# Designing a nanobody against adenosylmethionine decarboxylase

The target is adenosylmethionine decarboxylase from Bradyrhizobium.

Target sequence: MTIDNEKEAPPALSSGATHMLIELWGAKNLDDPAIAEDAIRKAISAARATLLHLHVHKFCPGHGVSAIALLAESHITLHTWPERSYAAADVFVCGNSDPASAVPVLVEAFQPEQSDVRSFRRGVSIEPTR

Starting nanobody, numbered sequentially along the chain: DVQLVESGGGLVQAGGSLRLSCAASGFTGITIYEYWGRQAPGKGREWVSGIRAKSGYTAYASSVKGRFTISRDNAKNTLYLQMNNLKPEDTALYYCVKMVEEPLGNPLESRITQYWGQGTQVTVSS

In silico complex, binder last:
Amino acid sequence: MTIDNEKEAPPALSSGATHMLIELWGAKNLDDPAIAEDAIRKAISAARATLLHLHVHKFCPGHGVSAIALLAESHITLHTWPERSYAAADVFVCGNSDPASAVPVLVEAFQPEQSDVRSFRRGVSIEPTR
Amino acid sequence: DVQLVESGGGLVQAGGSLRLSCAASGFTGITIYEYWGRQAPGKGREWVSGIRAKSGYTAYASSVKGRFTISRDNAKNTLYLQMNNLKPEDTALYYCVKMVEEPLGNPLESRITQYWGQGTQVTVSS
Repeated sequence: MTIDNEKEAPPALSSGATHMLIELWGAKNLDDPAIAEDAIRKAISAARATLLHLHVHKFCPGHGVSAIALLAESHITLHTWPERSYAAADVFVCGNSDPASAVPVLVEAFQPEQSDVRSFRRGVSIEPTR
Repeated sequence: DVQLVESGGGLVQAGGSLRLSCAASGFTGITIYEYWGRQAPGKGREWVSGIRAKSGYTAYASSVKGRFTISRDNAKNTLYLQMNNLKPEDTALYYCVKMVEEPLGNPLESRITQYWGQGTQVTVSS
């Protein structure tokens, strides 16, 4: 992984952002940081997002991986619990990104028996707080 | 009842072509993405190609780019995979997946459900 110190303006939030919460139940490949990194990099590409920084932390054997990808468009995170065959991911992006395209990448990488995806629009038409 | 039925698999010689079909019926939510995956014997699943329902934008795994073409016929509610210049390493069970978005009570919140076909076998002989 190479960190680019390049600075750029974040994408405009004029059309809002999408925040997808991804549950992967009965999943496999949860204790391998190389698989997690590969899956995250492919998910970023599929979403047409721009990677700024990726950190992958491997816990003790059998205790999984935590990863965060900082994007120009916001972020992708992944946390795995091999002991429970469970992983949680989120994809939060704005601009012209395509977060839905990241879902198949994560699903095929971790092969869950069941997945649940909730999607939230953020930064759209809300009443001001007083 | 929702249903995805793949067809068009079979035995073909290397260099040959096949066209896979995935016919969808019974869906009421909004399709946002469809894709083909494959699983070779004794191996993990591999995403092959996807198409965005609204824009029609297509993407391909590097292993099939230039040889495979994904397309959709909206009138027939059918997804296709045209596979050309097939190689023995393309041998796999090919399955389609439809991603359907349904709003929850809150209009800013939705659920995306993946529906899976049973798959169709493609065998490429050398």

Nothing here is measured in a lab: every structure and outcome is a computed prediction.

## CDR3 and the target's strand

Round 1 makes I32Y/M99T/L108S/S110F in the starting binder, the first template (the running best). I32 grazes target A100, and M99 rests on target A100, V103 and P104. L108 lies against target R121 and V124, while L108 and S110 form backbone hydrogen bonds with target R121 and S119, respectively. Are these replacements expected to increase affinity?

Prediction: No; a large decrease is expected. The binder can no longer be placed with confidence. Losing two hydrophobic side chains may be responsible, but the four replacements cannot be separated. The template stays.

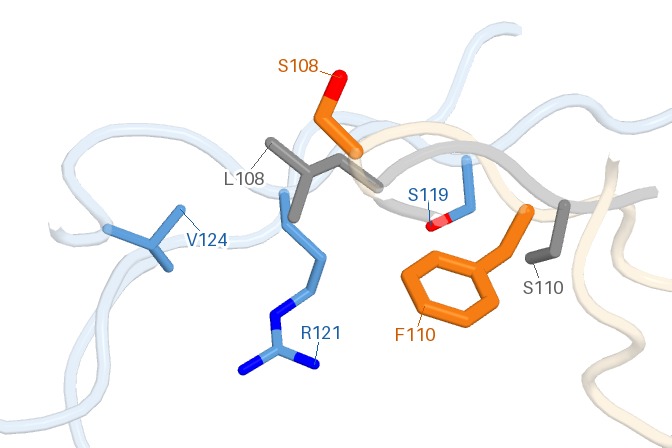
L108S/S110F beside target S119, R121 and V124, with old side chains in gray, new ones in orange and target residues in blue. Only one of the repeated predictions is pictured each time, with dashes for its possible hydrogen bonds; the text follows the consensus of the predictions, so the two can differ.

Round 2 tries R52N/M99A/S110K/R111Y. Besides the contacts of M99 and S110, this tests two binder salt bridges: R52 to target D98 and R111 to target D116. Is predicted binding stronger or weaker?

Prediction: Weaker. Binder N52 and Y111 form hydrogen bonds in place of the salt bridges, and K110 keeps the backbone bond. A99 loses steady contact, probably because alanine is too short to reach the target helix. The template is kept.

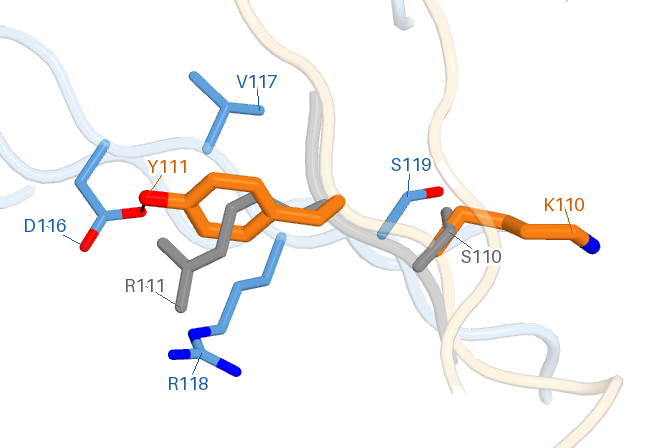
R111Y/S110K near target D116, R118 and S119.

## CDR2 and its neighbours

Round 3 brings Y33H/R52S. Binder Y33 sits against target S101 and P104. R52 pairs with target D98 but also lies near the like charge of target R48. Which way does affinity shift?

Prediction: Upward; affinity likely rises. Binder H33 keeps both contacts and adds a hydrogen bond to target S101, while S52 hydrogen-bonds to target D98. Small polar side chains may suit this polar end of the helix, though neither replacement is tested alone. This design becomes the template.

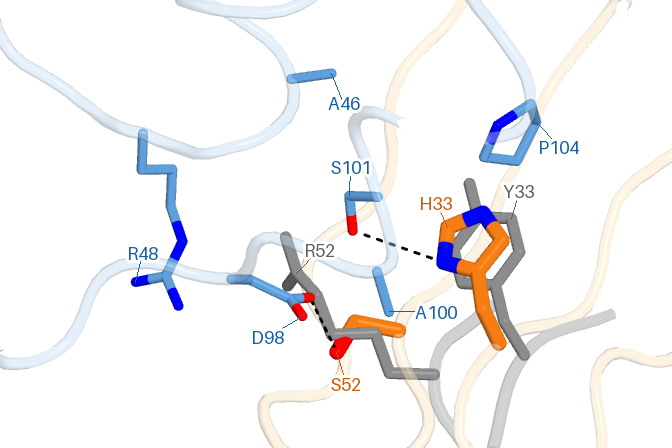
Y33H/R52S among target R48, D98, S101 and P104.

Round 4 tests Y57K/E109R. Binder Y57 leans on target R48, and E109 on target F120. Is the binder predicted to bind better?

Prediction: No, much worse. Both new side chains keep those partners, but binder L108 and R111 lose packing against target R121 and R118. Adding positive charge to face an arginine-rich surface is a plausible cause. The template is unchanged.

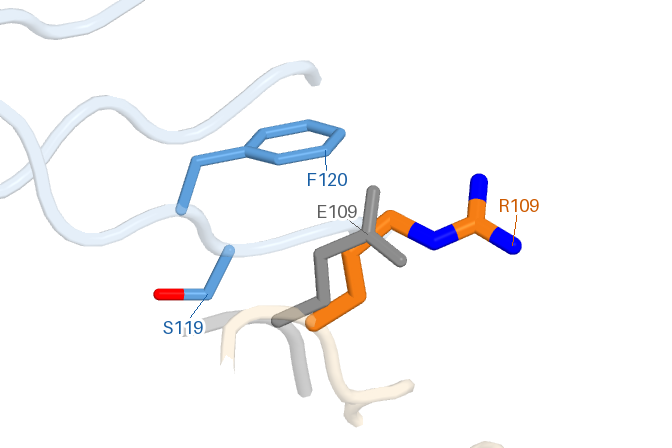
E109R beside target S119 and F120.

Round 5 introduces S52R/Q114M. Binder S52 hydrogen-bonds to target D98, and Q114 only brushes target V107 and its surroundings. What is the impact on binding?

Prediction: Negligible, most likely. R52 restores the salt bridge to target D98, and M114 settles on target V107. Unless these effects cancel, serine and arginine serve similarly at 52, which hints that H33 mattered more in round 3. The template stays.

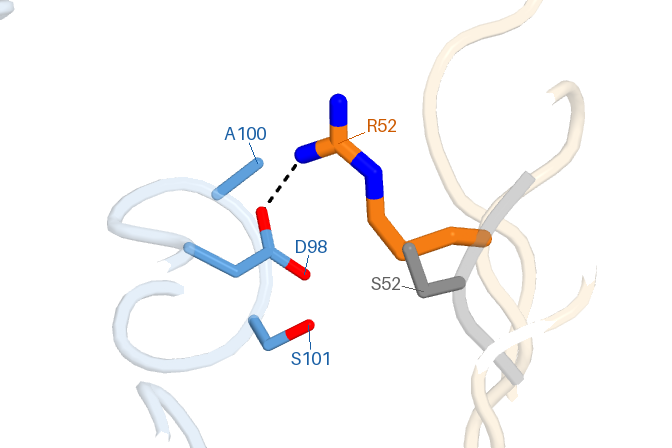
S52R near target D98, A100 and S101.

Round 6 makes S55D/L108Y. Binder S55 only skims target R48 and D98. L108 touches target R121, V124 and I126 and holds its backbone bond to R121. Is affinity expected to increase?

Prediction: Yes, an increase is expected. D55 forms a salt bridge with target R48, while Y108 keeps the backbone bond and the contact with target V124. The new charge pair is the likelier reason, although the tyrosine may contribute. Both replacements enter the template.

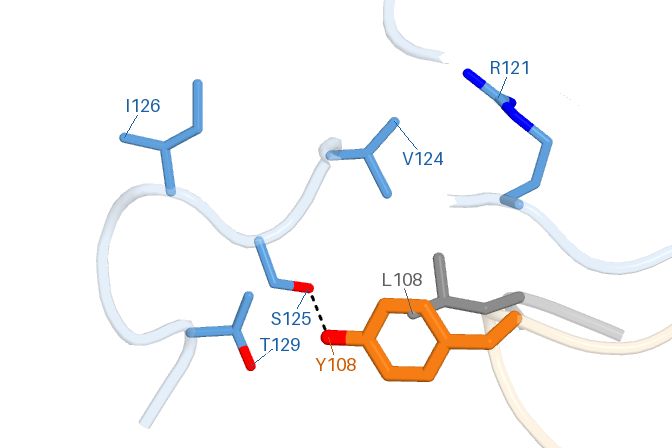
L108Y beside target R121, V124 and I126.

## The paired backbones

Round 7 tries S52M/L104F/S110L/R111D. Binder S52 bonds to target D98, and S110 to the backbone of target S119. L104 and R111 both lie against target R118, with R111 also pairing with target D116. Is modelled binding stronger or weaker?

Prediction: Much weaker. F104 and L110 keep their partners, and D111 gains a salt bridge to target R118, but the D116 pairing goes. M52 touches target D98 without bonding, and binder H33 and Y35 lose their hydrogen bonds to target S101 and E108. One new salt bridge apparently cannot offset these losses. The template is kept.

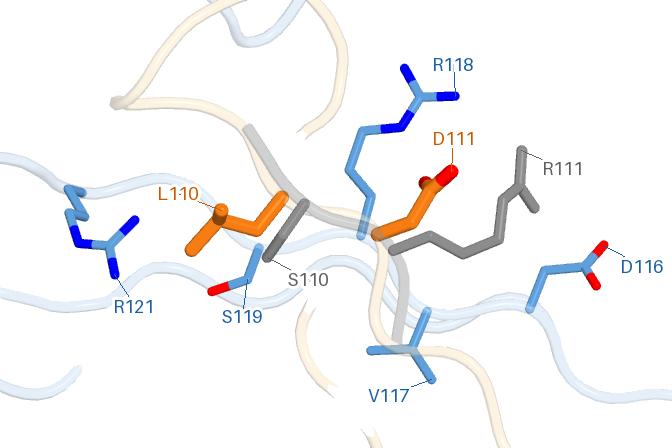
S110L/R111D along target D116, R118, S119 and R121.

Round 8 tests I32G/S110Y. Binder I32 rests on target A100, and S110 bonds to target S119 through its backbone. In which direction does affinity move?

Prediction: Neither; affinity is likely unchanged. G32 gives up its contact, binder H33 shifts toward target D98, and Y110 keeps the backbone bond. That bond needs no particular side chain, which may explain why a bulky ring is tolerated. The template stays.

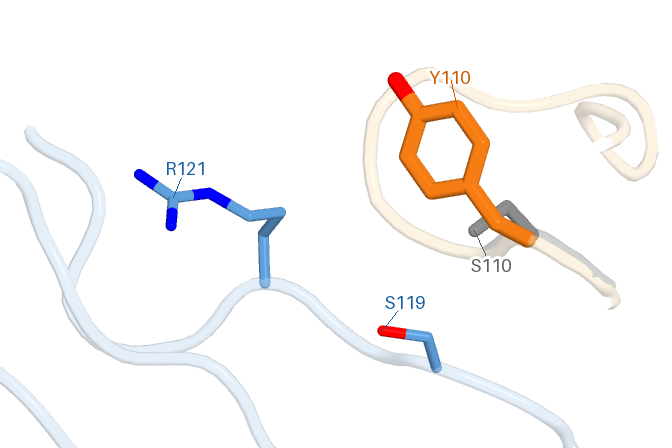
S110Y next to target S119 and R121.

Round 9 brings S52I/Y57H/S110H/I112W. Binder S52, Y57 and S110 meet target D98, R48 and S119, respectively. I112 nestles against target M20, V117 and S119, with a backbone bond to V117. Is binding predicted to improve?

Prediction: No, it is much worse. I52 cannot hydrogen-bond to target D98, while H57 and H110 keep their contacts. W112 additionally reaches target A100, but binder M99 slips off target P104. Tryptophan may crowd a space that suits isoleucine. The template is unchanged.

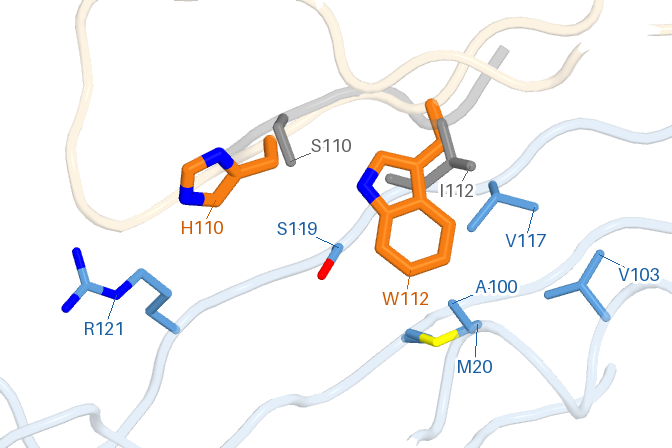
I112W/S110H near target M20, A100, V117 and S119.

## CDR1 and the target's helix

Round 10 makes Y35N/D55Y. Binder Y35 lies on target P104 and E108 and hydrogen-bonds to E108, while D55 pairs with target R48. How is binding affected?

Prediction: Negatively, most likely. N35 hardly reaches target P104, and Y55 trades the salt bridge for contact with target D98. Binder R45 and Y95 also lose their bonds to target E108, suggesting that Y35 supports a wider network. The template stays.

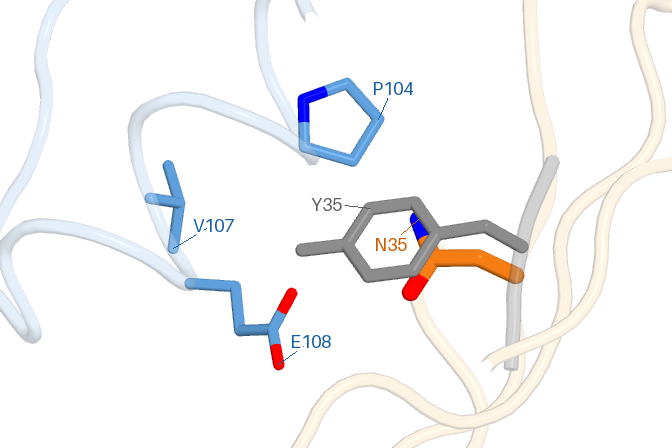
Y35N facing target P104, V107 and E108.

Round 11 tries Y35L/E109H. Binder Y35 again bonds to target E108, and E109 now pairs with target R118 as well as touching F120. Is an increase in affinity expected?

Prediction: No; a decrease is expected. L35 keeps only target P104, and H109 only target F120. Binder R45 and Y95 again release target E108, so hydrophobic contact at 35 seems insufficient. The template is kept.

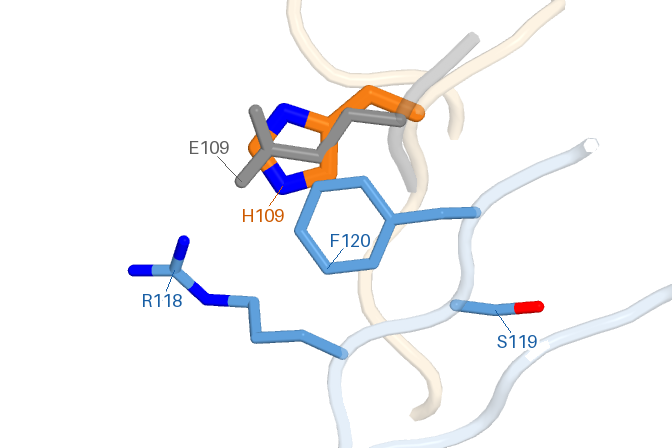
E109H beside target R118, S119 and F120.

Round 12 tests I32F/D55E. Binder I32 touches target A100, and D55 forms its salt bridge with target R48. Is predicted binding stronger or weaker?

Prediction: Weaker. F32 also reaches target M20, but E55 finds no steady partner, and binder H33 and S52 lose their hydrogen bonds. Glutamate's extra length may misplace the charge, or the larger ring may displace its neighbours. The template stays.

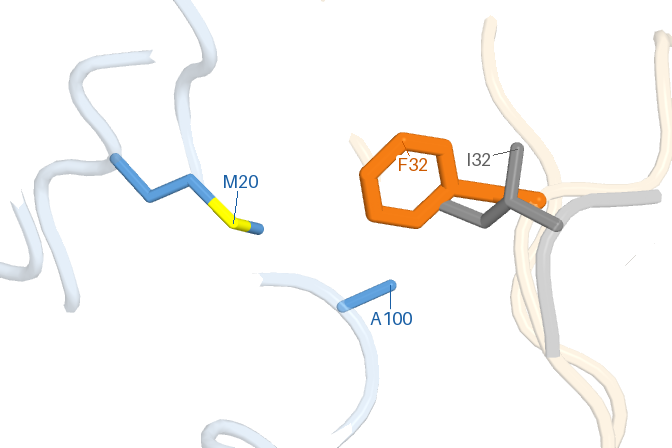
I32F against target M20 and A100.

## The CDR3 side chains

Round 13 introduces D55F/Y108D/E109L/R111L. Binder D55, E109 and R111 form salt bridges with target R48, R118 and D116, respectively, and Y108 covers target V124. Which way does affinity go?

Prediction: Downward; affinity likely drops. All three salt bridges vanish. F55 touches target D98, D108 retains only its backbone bond, L109 stays on target F120, and L111 makes only glancing contact. Hydrophobic side chains seem poor substitutes at these charged sites. The template is unchanged.

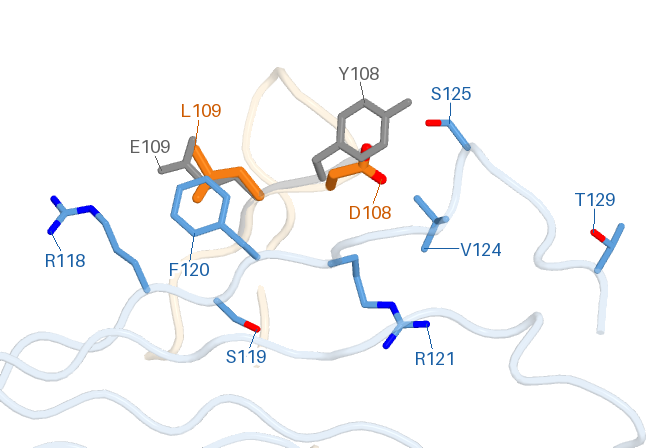
Y108D/E109L near target R118, F120, R121 and V124.

Round 14 makes E109K/R111K. Binder E109 pairs with target R118, and R111 with target D116. Does the model have the binder binding better?

Prediction: No, about the same. Both salt bridges go, but K109 still touches target F120 and K111 still lies along target R118. Binder Y108 gains contacts with target S125 and I126, which may compensate. Neither bridge appears essential, and the similar tolerance of lysine at 109 points to Y57K as a suspect in round 4. The template stays.

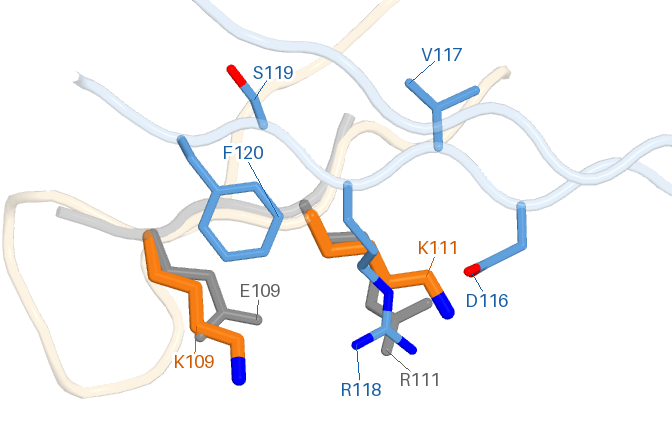
R111K/E109K along target D116, R118 and F120.

## The helix face and the rim

Round 15 tries I32V/Y35F/M99W/E101L. Binder I32 touches target A100, Y35 bonds to target E108, M99 covers target A100, V103 and P104, and E101 grazes target S119. What is the effect on binding?

Prediction: Strongly negative, most likely. V32 and L101 change little, while W99 loses target A100. F35 has no steady contact, and binder R45 and Y95 again let go of target E108. The missing hydroxyl may matter, as may tryptophan's bulk. The template is kept.

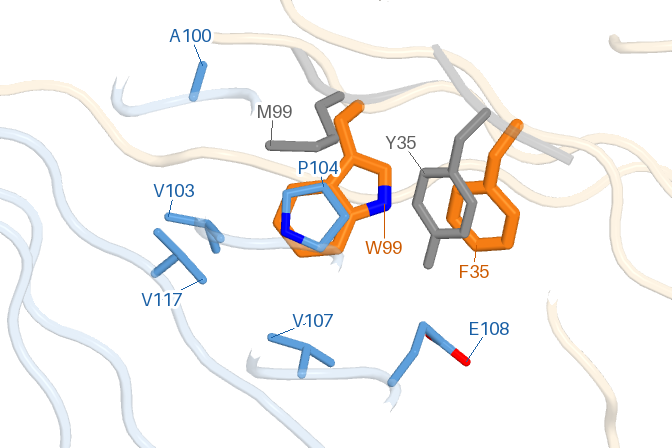
M99W/Y35F facing target A100, V103, P104 and E108.

Round 16 brings I30H/Y57D/N106P/Q114L. Binder I30 and N106 have no stable partners, Y57 leans on target R48, and Q114 hydrogen-bonds to target S115. Is affinity expected to rise?

Prediction: Yes, an increase is expected. D57 adds a second salt bridge to target R48, and L114 joins binder W116 on target V107. H30 and P106 remain out of contact. Charge pairing and hydrophobic packing are both plausible causes, though neither is isolated. This design becomes the template.

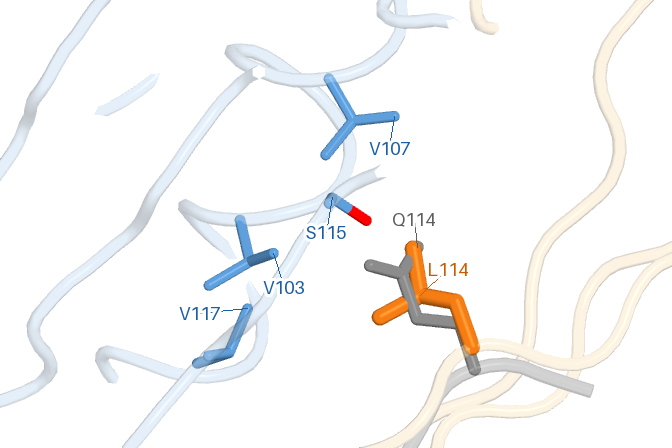
Q114L among target V103, V107, S115 and V117.

Round 17 tests Y35P/K54N/L104M/Y108F. Binder Y35 bonds to target E108, and L104 rests on target R118. K54 and Y108 hydrogen-bond to the backbones of target S97 and S125. Is computed binding stronger or weaker?

Prediction: Weaker. P35 keeps only target P104, and binder R45 loses its salt bridge to target E108. N54 and M104 largely disengage, while F108 keeps its packing but drops the bond to target S125. The weakened E108 network is a likely contributor, as with other replacements at 35. The template stays.

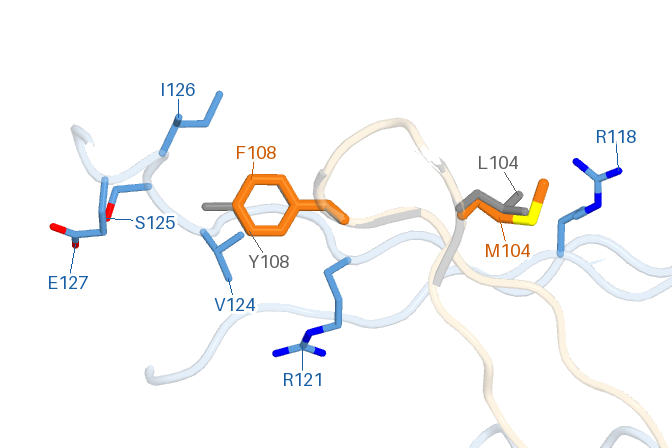
Y108F/L104M near target R118, R121, V124 and S125.

Round 18 makes K54R/E109Q. Binder K54 bonds to the backbone of target S97, close to target R48, and E109 pairs with target R118 and touches F120. In which direction does affinity shift?

Prediction: Neither; affinity is likely unchanged. R54 bonds to the backbones of target N96 and S97, while Q109 keeps target F120 but loses the salt bridge. This again suggests that 109 need not be acidic. The template is kept.

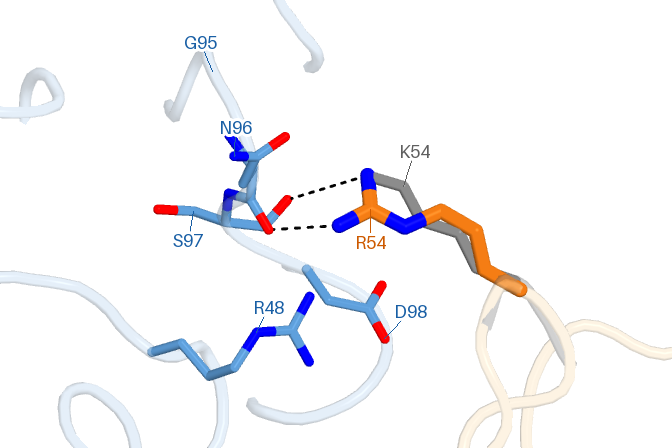
K54R beside target R48, N96, S97 and D98.

## What this target wants

The best design is the round 16 template, carrying I30H/Y33H/R52S/S55D/Y57D/N106P/L108Y/Q114L. It has a confidently modelled interface and is predicted to bind far better than the start.

Final sequence: DVQLVESGGGLVQAGGSLRLSCAASGFTGHTIHEYWGRQAPGKGREWVSGISAKDGDTAYASSVKGRFTISRDNAKNTLYLQMNNLKPEDTALYYCVKMVEEPLGPPYESRITLYWGQGTQVTVSS

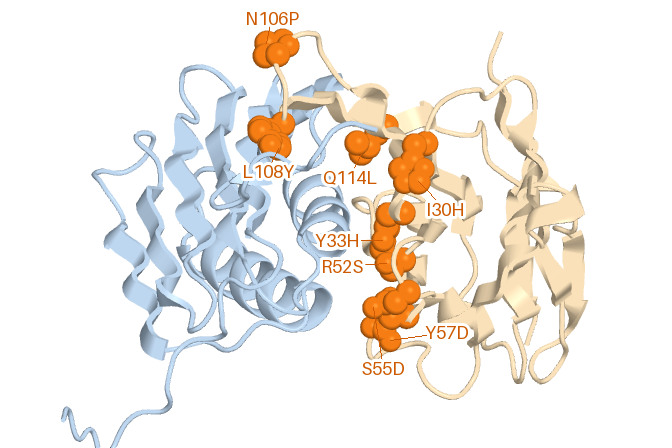
The final complex, with the target in pale blue, the binder in pale orange and side chains that differ from the start as orange spheres.

Along the target helix, the predictions favor binder Y35, which holds target E108 together with R45 and Y95, and M99 over target A100, V103 and P104. Every design that replaces Y35 or M99 fares worse, although always alongside other changes. They also favor H33 bonding to target S101, and hydrophobic L114 and W116 on target V107.

Around target R48, the predictions favor aspartate at binder 55 and 57, with serine or arginine at 52 to engage target D98. Glutamate or aromatic rings at 55, lysine or histidine at 57, and hydrophobic side chains at 52 appear only in poorer designs.

Along the target strand, they favor preserving the backbone bonds from binder 108, 110 and 112, with tyrosine at 108, arginine or lysine at 111, and isoleucine at 112. Positions 109 and 110 allow some variety. Avoid tryptophan at 99 or 112, and avoid gaining a contact at the cost of the bonds to target E108.